# Shaping a helical minibinder against a DUF1232 protein

Target, a DUF1232 domain-containing protein from a Marinimicrobia bacterium: MDKQPEEYKLTAADIQRTEKQITEMDLTREQSILAELPLKLDELLKSSDMDNFTIELINNVSKLYNVIMSLPALHDDLKRRILYALDYFVDKDDEIPDEIPEFGYLDDLVIVRYVVDQILMENAELFQA

Starting binder, 63 residues long: QEQLKDLERLAYSLLSMYEAFKRARERGSSPSPFWEEAFEFMEKRFEYLLERIFEKIEEEEKQ

The binder lays two helices across a mostly helical site. On helix 1, Leu10 meets target Met50 and Ile58, Met17 sits against target Leu41, Ser62 and Tyr65, and Ser13 and Ser16 hydrogen bond to target Asn59 and Asn66. Helix 2 covers the target from Gln31 to Lys46, including Pro38 and the acidic Asp42.

All structures and binding outcomes here are computed estimates, with no measurement behind them. Each step alters the best design so far, called the template, and is compared with it.

## Around target Tyr65 and Pro38

Step 1. What happens on changing binder Ala20 to Ser?

Prediction: Binding is essentially unchanged, and the template keeps Ala20. Alanine only grazes target Asn66, Met69 and Ser70, whereas serine rests against Asn66 and hydrogen bonds to it. Contacts lost elsewhere, including that of binder Phe21 with target Met69, may offset the new bond.

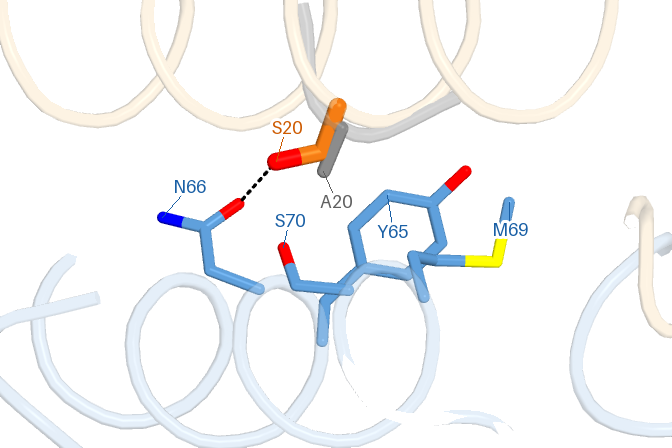
Binder Ala20 to Ser, with the old side chain gray, the new one orange, and target Tyr65, Asn66, Met69 and Ser70 blue. Only one of the repeated predictions is pictured each time, with dashes for its possible hydrogen bonds; some don't hold up in repeat predictions, and the text doesn't count them.

Step 2. How does binder Arg23 to Ile fare?

Prediction: Affinity is predicted to be lower, so Arg23 stays. The arginine only brushes target Ser70, and the variant cannot be placed reliably on the target. So light a contact does not explain the loss.

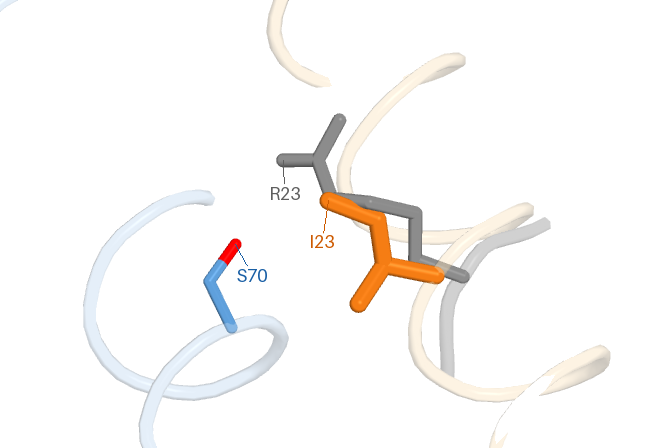
Binder Arg23 to Ile beside target Ser70.

Step 3. What follows from binder Arg45 to Lys?

Prediction: The two designs come out about level, and the template stands. Arginine lies against target Pro38 and forms a salt bridge with Asp42. Lysine gives up the bridge but touches both target Pro38 and Leu39, suggesting that this charge pair is dispensable.

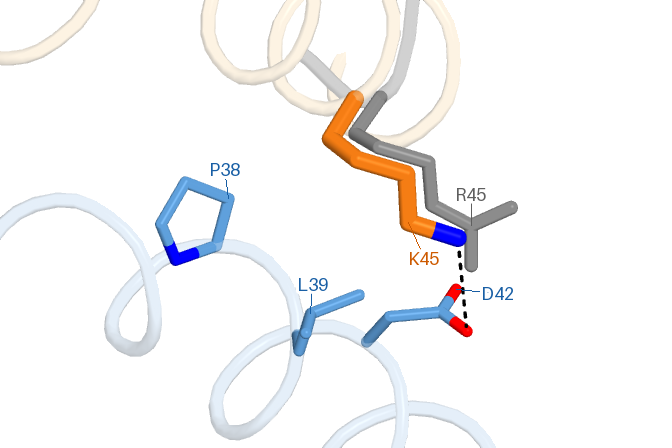
Binder Arg45 to Lys with target Pro38, Leu39 and Asp42.

Step 4. What is the effect of binder Met17 to Leu?

Prediction: There is a large predicted loss, and Met17 is retained. Methionine nestles among target Leu41, Ser62 and Tyr65, while the leucine variant has no dependable bound model. Both are nonpolar, so the site probably needs methionine's flexible, unbranched shape.

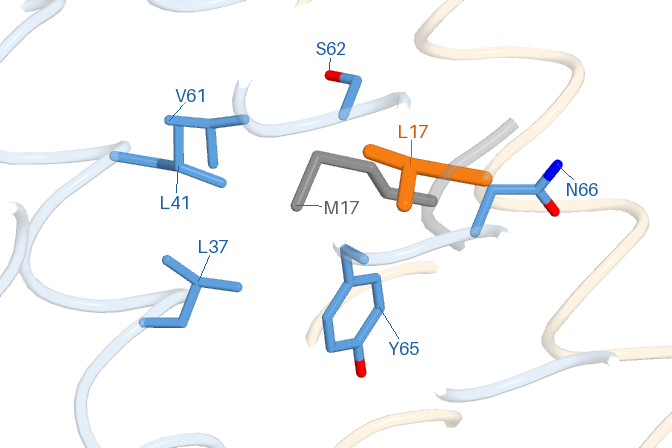
Binder Met17 to Leu among target residues including Leu41, Ser62 and Tyr65.

Step 5. How does binder Arg27 to Lys compare?

Prediction: It comes out behind and is set aside. Arginine donates a hydrogen bond to the backbone of target Met69; with lysine, the binder's placement becomes uncertain. Since the charge is preserved, the reach and bonding geometry of arginine's guanidinium group may be what matters.

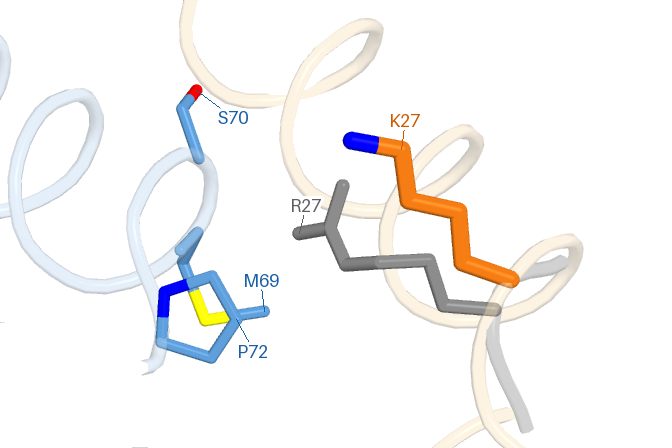
Binder Arg27 to Lys near target Met69, Ser70 and Pro72.

## The rim and the binder's loop

Step 6. What does binder Tyr48 to Arg do?

Prediction: Modelled binding is improved, and Arg48 enters the template. Tyrosine leans on target Asp42, which arginine hardly reaches, while binder Arg52 now lies against Asp42 and binder Lys56 against target Leu45. Some contacts disappear, including that of binder Leu10 with target Met50. Extra positive charge near an acidic residue plausibly helps, although Arg48 forms no salt bridge.

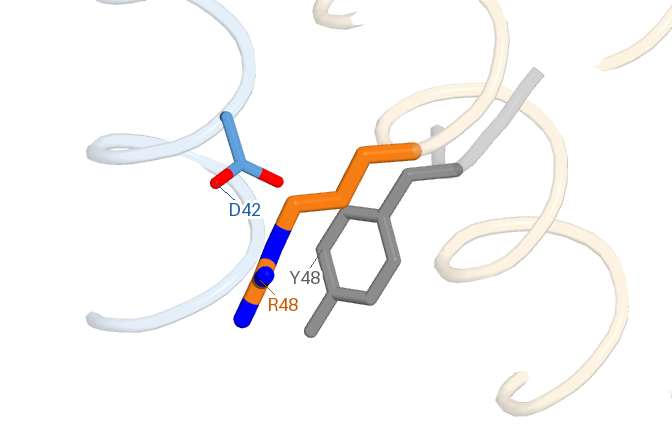
Binder Tyr48 to Arg beside target Asp42.

Step 7. In the binder's loop, what comes of Pro31 to Gln?

Prediction: Expected affinity is about the same, so Pro31 remains. Proline skims target Gln31, and the new glutamine finds no lasting partner. This position seems to contribute little directly.

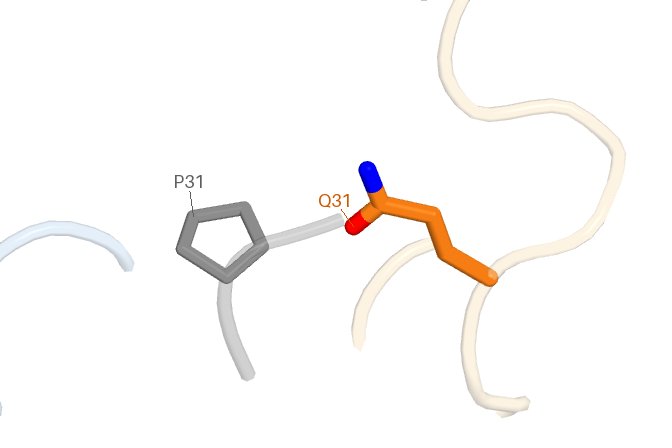
Binder Pro31 to Gln, with the old binder laid onto the new pose and no target residue near enough to draw.

Step 8. What if binder Asp6 to Glu is paired with Ser32 to Ala?

Prediction: The pair brings neither gain nor loss and is not adopted. Aspartate rests on target Ile55, which glutamate touches more lightly. Binder position 32, in the loop, has no persistent target contact with either side chain.

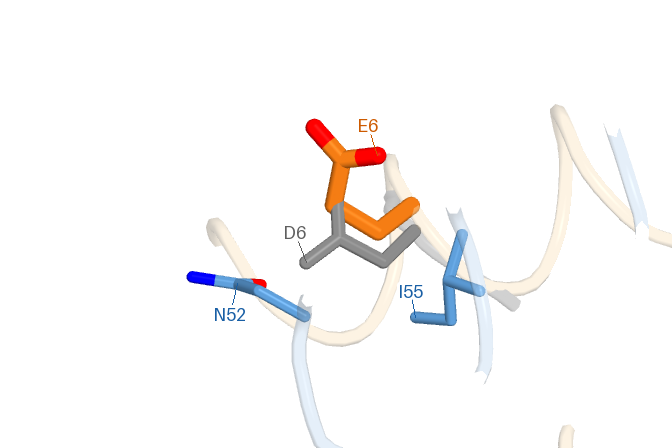
Binder Asp6 to Glu near target Asn52 and Ile55.

Step 9. How does the design respond to binder Phe21 to Leu?

Prediction: Computed binding is about unchanged, and the template keeps Phe21. Both side chains lie against target Met69, while other contacts come and go. In this template, a smaller nonpolar group appears able to stand in for the ring.

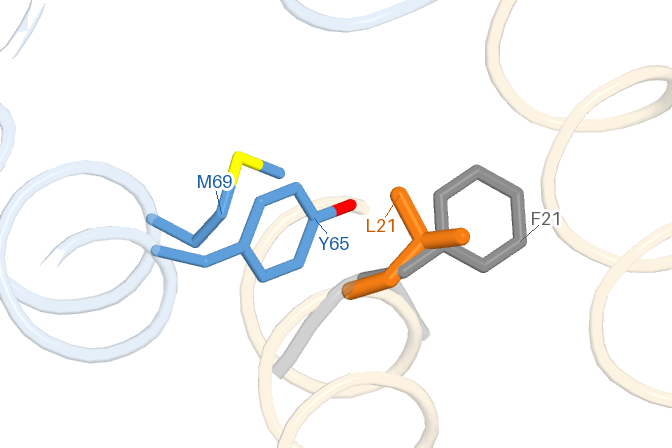
Binder Phe21 to Leu with target Tyr65 and Met69.

## Along the inner faces of both helices

Step 10. What results from binder Arg52 to Tyr?

Prediction: Modelled affinity is far lower, so Arg52 stays. Arginine forms a salt bridge with target Asp42 and runs along Leu45 and Lys46, despite the latter's like charge. Tyrosine touches target Leu45 and Met50 but cannot form the bridge, and binder Lys56 loses its hold on target Leu45. Disrupting this network probably costs more than relieving the charge repulsion returns.

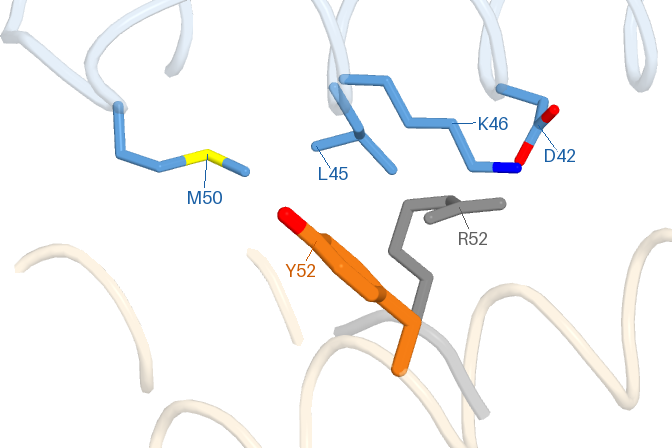
Binder Arg52 to Tyr with target Asp42, Leu45, Lys46 and Met50.

Step 11. What do binder Leu7 to Phe and Met42 to Phe do together?

Prediction: The pair falls far behind, and neither change is kept. Leu7 sits against target Met50, whereas Phe7 only grazes target Ile55. Met42 covers target Leu34 and Ala35, whereas Phe42 makes no stable contact. The rigid rings may fit poorly, but the loss cannot be assigned to either alone.

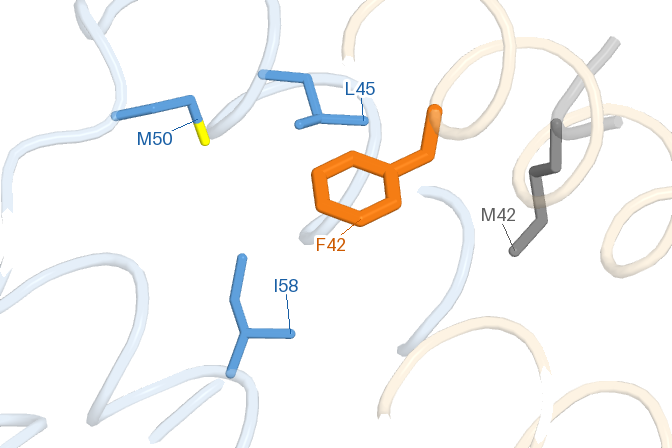
Binder Met42 to Phe, with the old binder laid onto the new pose and target Leu45, Met50 and Ile58 drawn.

Step 12. What about binder Ser13 to Asn with Met17 to Tyr?

Prediction: Expected binding is greatly reduced, leaving the template as it is. Ser13 hydrogen bonds to target Asn59, and Met17 fits against target Leu41, Ser62 and Tyr65. The variant yields no trustworthy complex. Both replacements are larger, so crowding at either position is a possible cause.

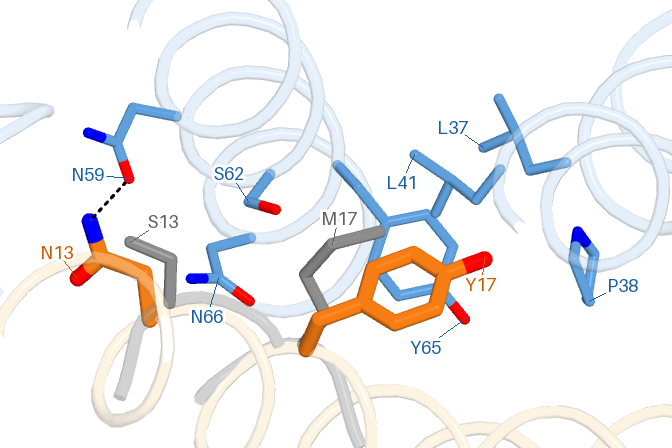
Binder Ser13 to Asn and Met17 to Tyr among target residues including Leu41, Asn59, Ser62 and Tyr65.

Step 13. Where does binder Met17 to Val lead?

Prediction: It brings a large predicted loss, and Met17 stays. No reliable bound arrangement emerges, and valine may be too short to span target Leu41, Ser62 and Tyr65. Together with the leucine result, this suggests that shape matters here beyond simple hydrophobicity.

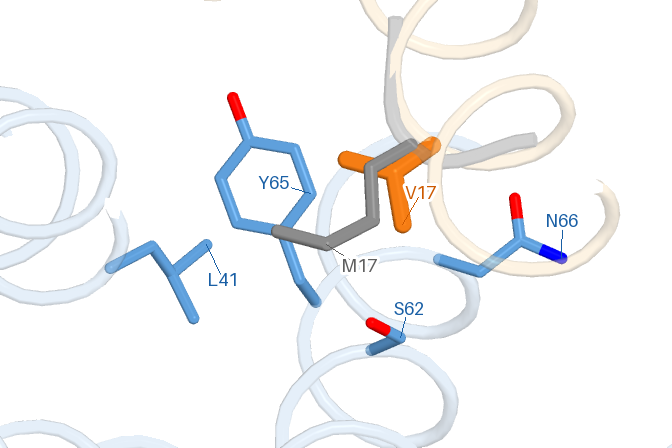
Binder Met17 to Val with target Leu41, Ser62, Tyr65 and Asn66.

## The patches at target Leu39, Ile58 and Met69

Step 14. What is the outcome of binder Arg45 to His?

Prediction: It comes out ahead, and His45 joins Arg48 in the template. Arg45 by now lacks its salt bridge, and both side chains rest on target Pro38 and Leu39. Elsewhere, binder Phe41, Met42 and Lys56 gain contacts with target Leu39, Pro38 and Met50, respectively. The compact ring may let helix 2 settle more closely than the long chain of arginine or lysine does.

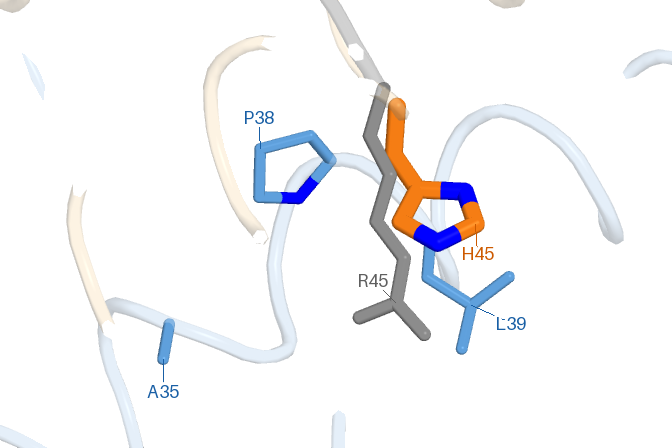
Binder Arg45 to His with target Ala35, Pro38 and Leu39.

Step 15. How does binder Asp6 to Glu fare alongside Leu10 to Ala?

Prediction: Computed affinity is higher, and both changes pass into the template. Glu6 keeps the contact with target Ile55. Leu10 presses on target Ile58, while Ala10 only skims target Ile55, Ile58 and Asn59. Binder Leu14 now reaches target Ile58, binder Met17 adds target Leu37, and binder Ser13 regains a backbone hydrogen bond with target Ser62.

Less bulk may let helix 1 sit closer. Glu6 accompanies no predicted gain in step 8, but neither change is tested alone, so the credit stays with the pair.

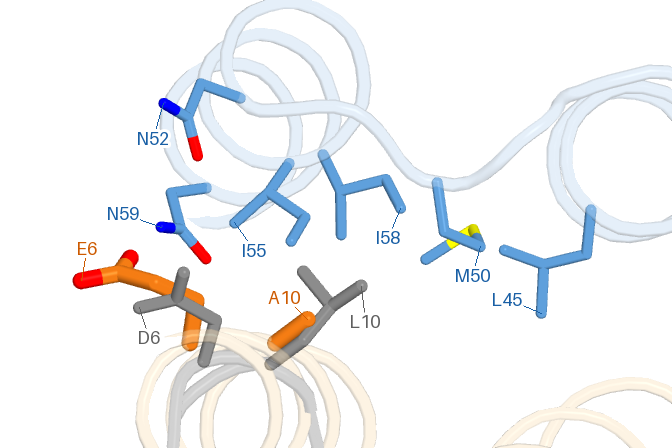
Binder Asp6 to Glu and Leu10 to Ala near target residues including Ile55, Ile58 and Asn59.

Step 16. On this template, what does binder Phe21 to Leu do?

Prediction: Modelled binding is reduced, so Phe21 is kept. The ring only brushes target Tyr65 and Met69, while leucine rests against Met69 and further contacts appear elsewhere. These contacts do not account for the loss. The same change is neutral in step 9, so its effect appears to depend on the surrounding sequence.

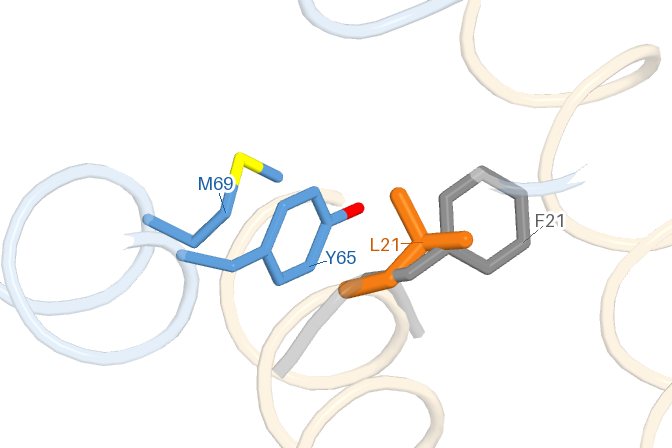
Binder Phe21 to Leu beside target Tyr65 and Met69.

## The whole interface

The best design overall: QEQLKELERAAYSLLSMYEAFKRARERGSSPSPFWEEAFEFMEKHFERLLERIFEKIEEEEKQ

It carries Asp6 to Glu, Leu10 to Ala, Arg45 to His and Tyr48 to Arg. Its interface is modelled with confidence, and its predicted affinity is far higher than that of the starting binder.

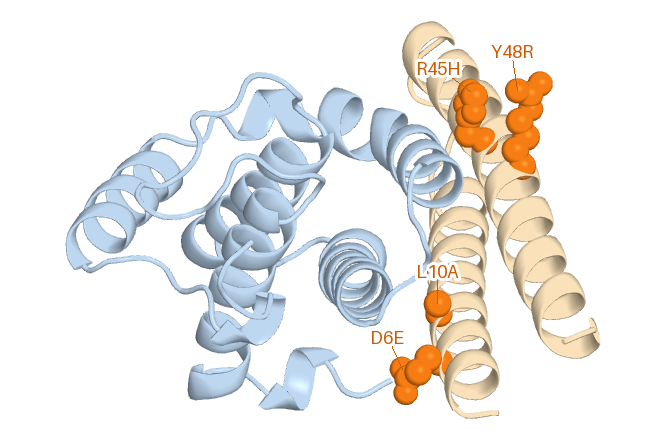
The final complex, with the target pale blue, the binder pale orange and side chains that differ from the start as orange spheres.

On binder helix 1, the predictions favor flexible Met17 against target Leu37, Leu41, Ser62 and Tyr65, along with Phe21, Arg23 and the backbone-bonding Arg27. Binder Ser13 and Ser16 supply hydrogen bonds to the target's asparagines, and a small Ala10 is favored in combination with Glu6.

On binder helix 2, they favor compact His45 over target Pro38 and Leu39, surrounded by the binder's nonpolar Phe41, Met42, Phe46 and Leu49. They also favor positive charge near target Asp42, with binder Arg52 making the salt bridge and Arg48 close by.

The binder changes to avoid, by these predictions, are branched side chains at 17, tyrosine at 52, isoleucine at 23, lysine at 27, leucine at 21 in the final setting, and the bulkier pairs tried at 7 and 42 or at 13 and 17.